Designing a minibinder against a Streptomyces DUF5133 domain-containing protein

The target is a DUF5133 domain-containing protein from Streptomyces.

Target sequence: MLLPRPDTIRTLLARYYELQLEHSQDSHYELQRSLEDVTYTLCVSTGTRTVQDALLAAEAILRTSPTDQQPAFQIPEQRNTPPGPASHPSAP

Starting binder: LPKWIEEIIDEMGKIFDKFGEPDLKEQFKNEAYSAYENGELSVDVGAYIAFKYANILVELIKNSPELQKKLHKAMMANLKLIKRIRAQQ

Every structure and binding outcome here is a computational prediction, not a measurement.

Trial 1 makes the swaps Phe51→Ile + Arg86→Gly in the starting binder, our incumbent. Phe51, in binder helix 3, rests against target Tyr17, Glu18 and Leu21, while Arg86, in helix 4, forms a salt bridge with target Glu18. The variant scores below the incumbent and is dropped. It cannot be placed reliably on the target, so its contacts are unknown. Glycine cannot keep the salt bridge and tends to loosen helices, which may explain the loss, though the two swaps are not tested separately.

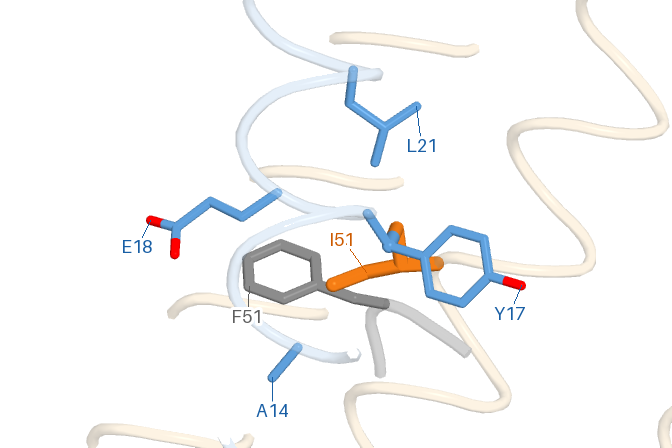
Phe51→Ile, with the old side chain in gray, the new one in orange, and target Ala14, Tyr17, Glu18 and Leu21 in blue. The close-ups each come from a single predicted structure, whose polar contacts are dashed; only those that persist from model to model count as bonds in the text.

Trial 2 is Lys52→Asn + Met76→Ser. Lys52, in helix 3, lies against target Tyr17, and Met76, in helix 4, grazes target Glu22 and Gln25. Predicted affinity falls, and no dependable binding arrangement emerges. Both swaps replace a long side chain with a short polar one less suited to a helix, so the binder may lose reach or stability.

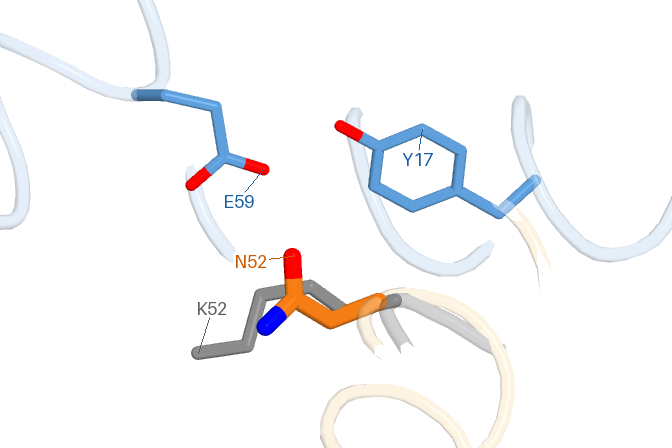
Lys52→Asn, overlaid on the earlier pose, with target Tyr17 and Glu59.

Trial 3 combines Phe51→Leu + Met76→Tyr + Lys83→Gly. Phe51 touches target Tyr17, Glu18 and Leu21, Met76 makes only glancing contact, and Lys83, in helix 4, forms a salt bridge with target Glu22. The variant scores about level with the incumbent, which stays. The binder shifts so that Leu51 meets target Ala14, Tyr17 and Glu18, Tyr76 brushes target Gln25, and Gly83 makes no lasting contact. Apparently a nonaromatic hydrophobic residue can serve at position 51, and the bridge to target Glu22 is dispensable in this combination.

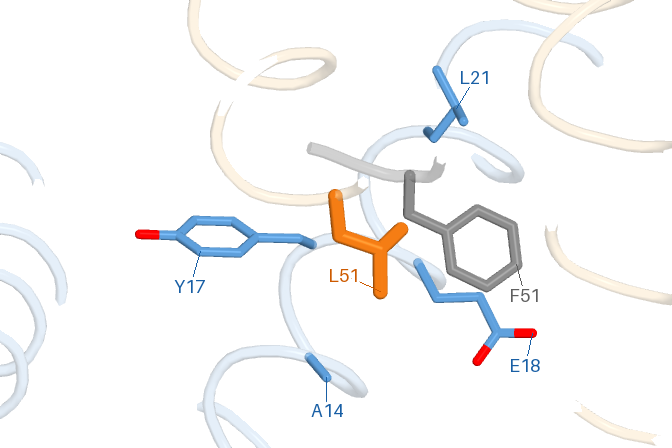
Phe51→Leu beside target Ala14, Tyr17, Glu18 and Leu21.

Trial 4 tests Tyr48→Gln + Asn55→Phe + His72→Gln. Tyr48, in helix 3, sits among target Arg10, Leu13, Ala14, Tyr17 and Leu62 and hydrogen-bonds to target Glu59. Farther along that helix, Asn55 leans on target Tyr17, while His72, in helix 4, just reaches target Ser24. This design scores below the incumbent, and its placement is uncertain. The loss of Tyr48 is a likely contributor, since glutamine can make hydrogen bonds but lacks a broad ring to cover a largely hydrophobic patch.

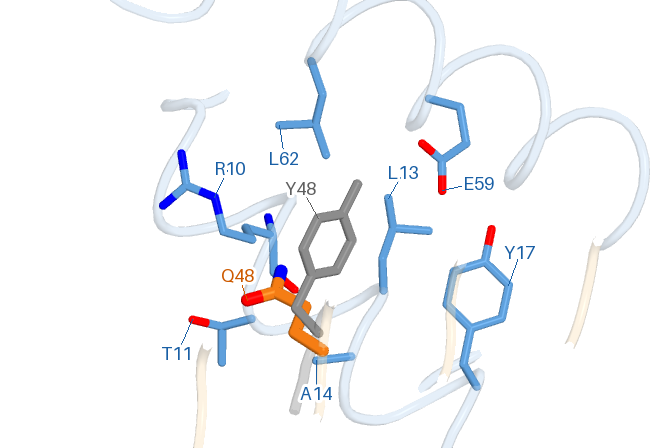
Tyr48→Gln on the earlier pose, among target Arg10, Leu13, Tyr17, Glu59 and Leu62.

Trial 5 brings Phe51→Tyr + His72→Glu + Met76→Lys. Phe51 lies on target Tyr17, Glu18 and Leu21, while His72 and Met76 skim the target around Ser24 and Gln25. Predicted affinity falls. With no trustworthy complex to inspect, one possibility is that the added hydroxyl at position 51 is buried without a partner, but the new charges could also matter.

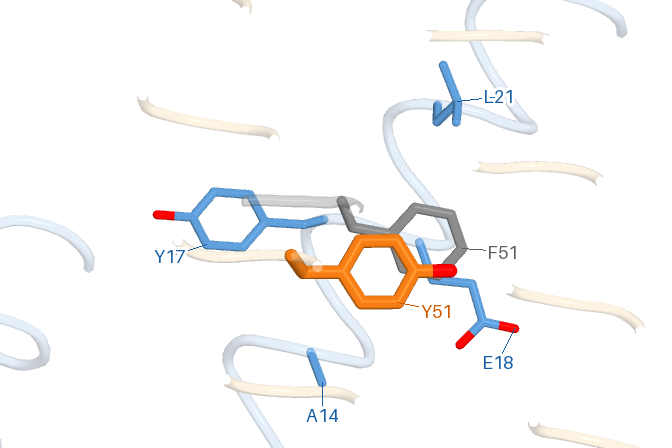
Phe51→Tyr near target Ala14, Tyr17, Glu18 and Leu21.

Trial 6 pairs Phe51→Ile + Asn55→His, replacing residues one helical turn apart that both touch target Tyr17. Predicted affinity is essentially unchanged, and the incumbent is kept. The variant has no well-defined position on the target, so the evidence is weak. Still, isoleucine at 51 seems tolerable, unless the histidine compensates for it, which turns suspicion in trial 1 toward Arg86→Gly.

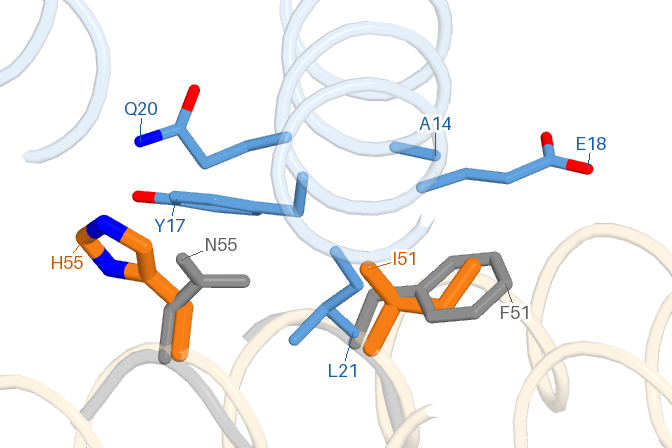
Phe51→Ile + Asn55→His on the earlier pose, with target Tyr17, Glu18, Gln20 and Leu21.

Trial 7 is Phe51→Ile + Arg86→Glu. Both original residues meet target Glu18, the first by packing and the second through a salt bridge. The pair scores below the incumbent and gives no reliable geometry. Reversing the charge at 86 would turn attraction to that glutamate into repulsion, a reading consistent with trials 1 and 6.

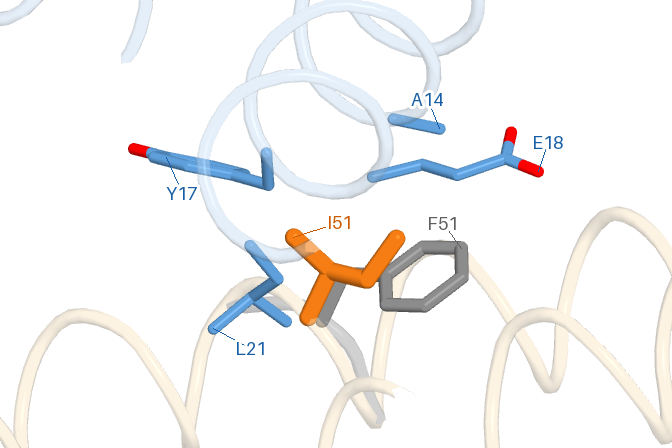
Phe51→Ile on the earlier pose, beside target Ala14, Tyr17, Glu18 and Leu21.

Trial 8 makes Tyr48→Phe + Phe51→Ile + Lys83→His. Tyr48 hydrogen-bonds to target Glu59, Phe51 covers target Tyr17 and Leu21, and Lys83 pairs with target Glu22. Predicted affinity falls, and the new contacts cannot be established. Changes at 51 and 83 were tolerated in other combinations, so the missing hydroxyl at 48 is a reasonable suspect: phenylalanine keeps the ring but cannot make that hydrogen bond.

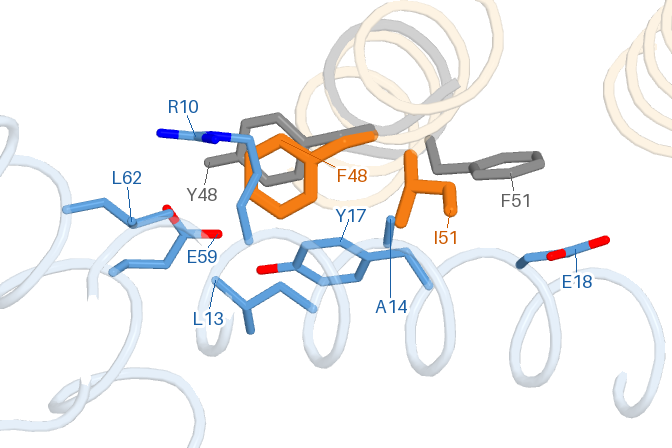
Tyr48→Phe + Phe51→Ile on the earlier pose, with target Arg10, Tyr17, Glu18, Glu59 and Leu62.

Trial 9 tests Phe51→Asn + Leu79→Asp. Phe51 rests on target Tyr17, Glu18 and Leu21, and Leu79, in helix 4, lies along target Glu18 and Glu22. The result scores below the incumbent, with no settled binding mode. Both swaps remove hydrophobic surface, and the aspartate would probably be repelled by the target's glutamates.

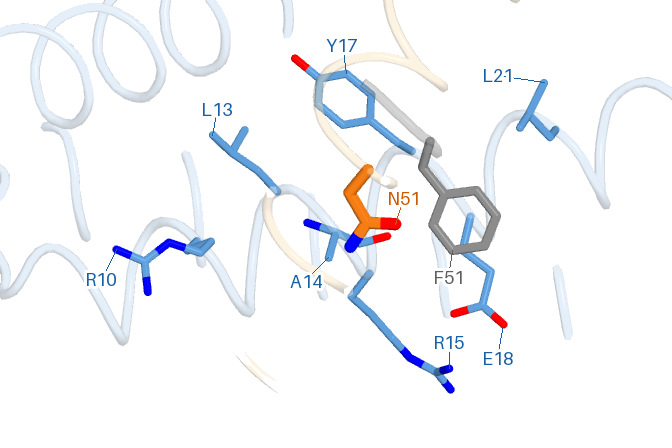
Phe51→Asn on the earlier pose, near target Ala14, Tyr17, Glu18 and Leu21.

Trial 10 introduces Lys52→Tyr + Leu79→Pro. Lys52 contacts target Tyr17, and Leu79 contacts target Glu18 and Glu22. Predicted affinity falls. The complex is too uncertain to interpret, but proline lacks the backbone hydrogen that a helix needs and may distort helix 4.

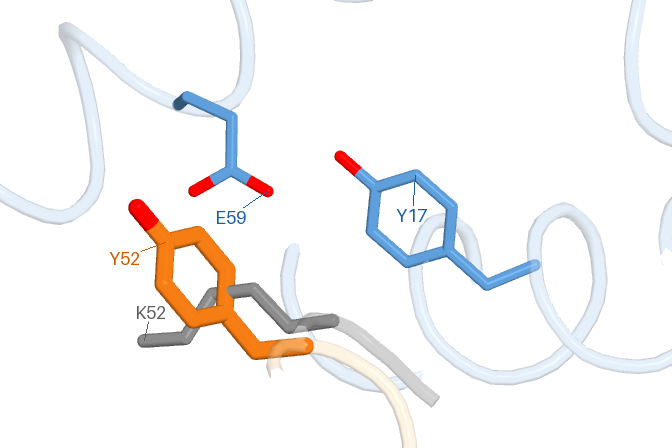
Lys52→Tyr on the earlier pose, with target Tyr17 and Glu59.

Trial 11 is Phe51→Tyr + His72→Phe, changing the ring beside target Tyr17, Glu18 and Leu21 and the histidine that grazes target Ser24. The variant scores below the incumbent and is not placed with confidence. It shares Tyr51 with trial 5, which suggests that a hydroxyl is unwelcome there, although both trials also alter position 72.

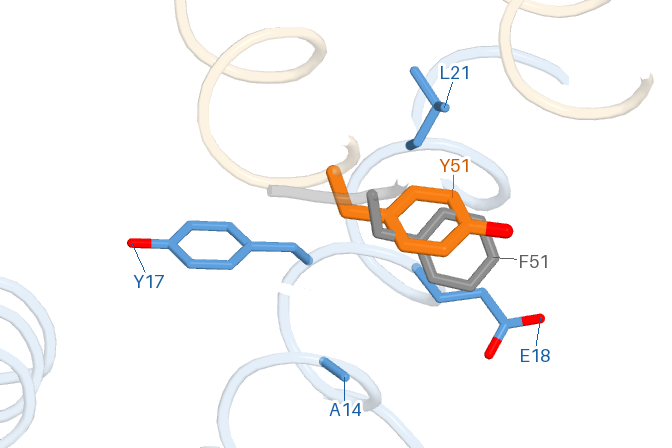
Phe51→Tyr beside target Ala14, Tyr17, Glu18 and Leu21.

Trial 12 combines Tyr48→Arg + Phe51→Ile + Lys52→Glu, all at helix 3 positions touching target Tyr17. Predicted affinity falls, leaving no clear arrangement of the two proteins. Removing both aromatic rings probably costs packing, and an arginine at 48 would bring positive charge close to target Arg10.

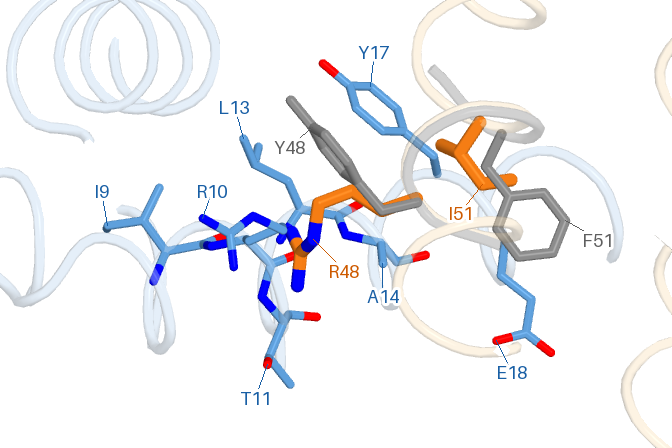
Tyr48→Arg + Phe51→Ile on the earlier pose, with target Arg10, Leu13, Ala14, Tyr17 and Glu18.

Trial 13 makes Tyr48→Lys + Met76→Tyr + Leu79→His. Tyr48 covers the patch around target Leu13 and Leu62, Met76 brushes target Glu22 and Gln25, and Leu79 rests on target Glu18 and Glu22. This combination scores below the incumbent, and its contacts are unresolved. Tyr76 was tolerated in trial 3, so the likelier causes are a charge on the hydrophobic patch and a more polar residue at 79.

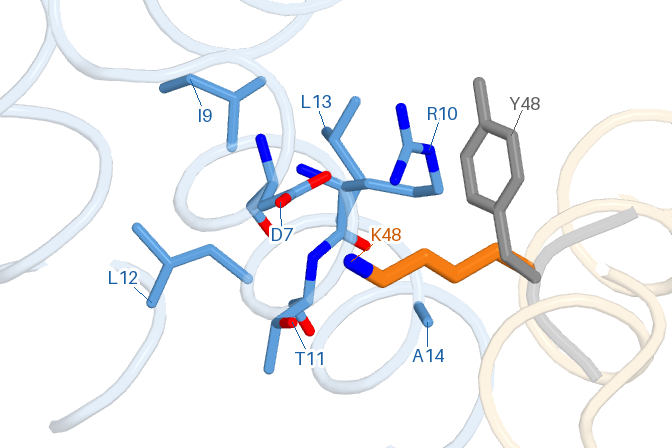
Tyr48→Lys on the earlier pose, near target Asp7, Arg10, Thr11, Leu13 and Ala14.

Trial 14 tests Tyr48→Leu + Lys83→Glu + Arg86→Met. These residues supply the hydrogen bond to target Glu59 and the salt bridges to target Glu22 and Glu18, respectively. Predicted affinity falls, so the starting binder remains the incumbent. No convincing complex appears, but none of the replacements could keep those interactions, and helix 4 becomes more negative opposite an acidic surface.

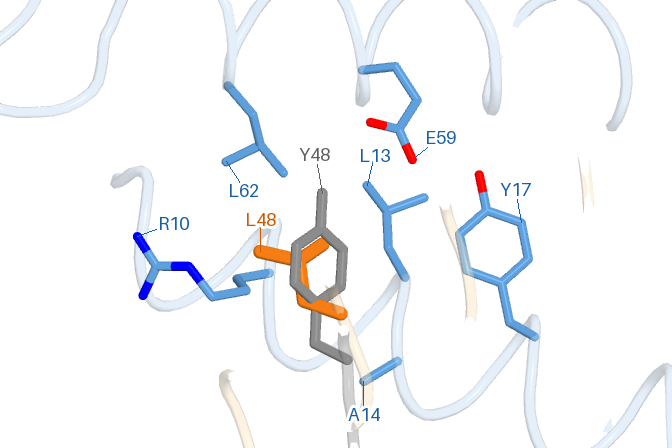
Tyr48→Leu on the earlier pose, among target Arg10, Leu13, Tyr17, Glu59 and Leu62.

Trial 15 pairs Glu11→Gln + Gly46→Leu, in helices 1 and 3. Neither original residue keeps contact with the target. The variant scores far above the incumbent and replaces it, carrying both swaps forward.

Neither new residue makes steady target contact either, but the binder shifts. Its Asp44 now rests on target Thr11, its His72 hydrogen-bonds to target Ser24, and its Lys52 and Asn55 lose their packing against target Tyr17. Binder Glu31 also comes near the like-charged target Asp68. These contacts do not readily explain so large a gain. Leucine favors a helix much more than glycine does and may steady helix 3, while Gln11 removes a negative charge, but neither swap can be credited alone.

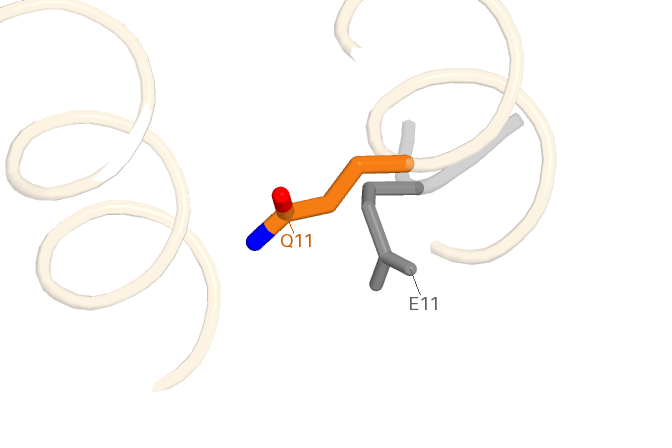
Glu11→Gln, with the old binder overlaid on the new pose and no target residue close enough to draw.

Trial 16 makes Tyr53→Ile + Asn55→Val in helix 3 of the new incumbent. Tyr53 has no lasting target contact, and Asn55 now only grazes target Tyr17. Predicted affinity falls sharply, and the swaps are discarded. The variant has no reliable placement, and lost contacts explain little. Both replacements branch close to the backbone, which helices disfavor, and Tyr53 may help support the binder's own fold.

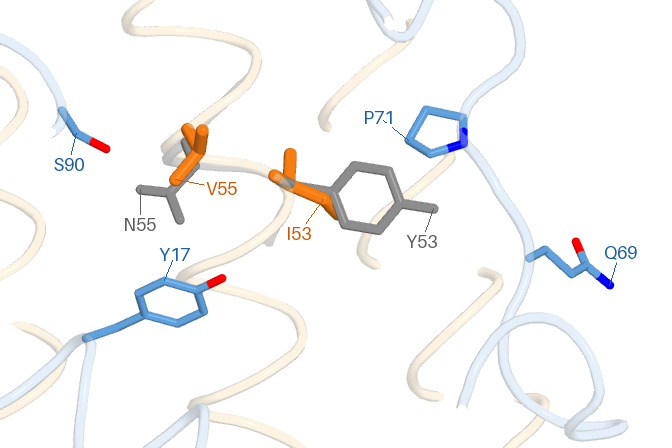
Tyr53→Ile + Asn55→Val on the earlier pose, with target Tyr17, Gln69, Pro71 and Ser90.

Trial 17 combines Leu1→Pro + Leu67→Ala + His72→Glu. Leu1, at the binder's tip, and Leu67, in helix 4, have no steady target partners. His72 lies against target Leu21 and Gln25 and hydrogen-bonds to target Ser24. Predicted affinity rises, and the variant becomes the incumbent.

Pro1 and Ala67 still make no lasting target contact. Glu72 touches target Leu21 and Pro85 and hydrogen-bonds to target Gln25. Elsewhere, binder Glu59 gains contact with target Ile75, while binder Met75 loses its packing with target Leu21. Glutamate is a good acceptor for a glutamine's amide and may contribute, but it is not tested alone, and it also appeared in the lower-scoring trial 5.

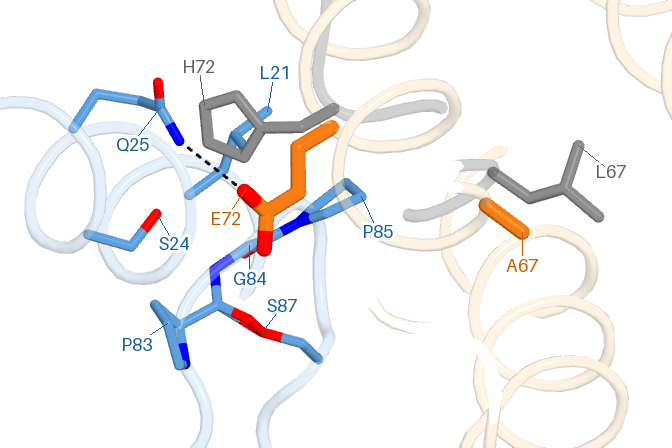
His72→Glu + Leu67→Ala with target Leu21, Ser24, Gln25 and Pro85.

The best design overall comes from trial 17 and carries Leu1→Pro + Glu11→Gln + Gly46→Leu + Leu67→Ala + His72→Glu. It scores far above the starting binder, and its interface is predicted with confidence.

Final binder: PPKWIEEIIDQMGKIFDKFGEPDLKEQFKNEAYSAYENGELSVDVLAYIAFKYANILVELIKNSPEAQKKLEKAMMANLKLIKRIRAQQ

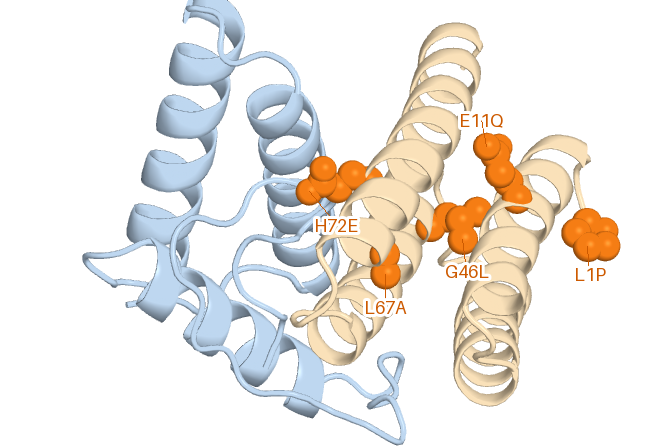
The whole final complex, with the target in pale blue, the binder in pale orange and the side chains that differ from the start as orange spheres.

The predictions favor a binder that meets this target with helices 3 and 4, though every trial changes several residues, so individual preferences are inferences. At binder position 48 they favor tyrosine, with its ring against target Arg10, Leu13 and Leu62 and a hydrogen bond to target Glu59. Position 51 suits a hydrophobic side chain beside target Tyr17, Glu18 and Leu21: phenylalanine is retained, while leucine and isoleucine each break even in one combination. Target Glu18 and Glu22 are matched by binder Leu79, Lys83 and Arg86. The case for positive charge is stronger at 86 than at 83, even though target Arg15 lies nearby.

Around this center, binder Glu72 and Met76 meet target Leu21 and Gln25, and binder Asp44 and Val45 rest on target Thr11 and Arg10, respectively. The final model also engages the target's long tail. Binder Glu40 hydrogen-bonds to target Thr67, binder Lys52 to the backbone of target Gln69, binder Ile56 lies on target Pro71 and Phe73, and binder Glu59 forms a salt bridge with target Arg79.

The predictions disfavor combinations that replace binder Tyr48, Lys52 or Arg86, put polar groups at 51, put polar residues or proline at 79, or pair Ile53 with Val55. They most strongly reward Gln11 together with Leu46, neither of which steadily touches the target, suggesting that the residues supporting the binding face deserve as much attention as those on it.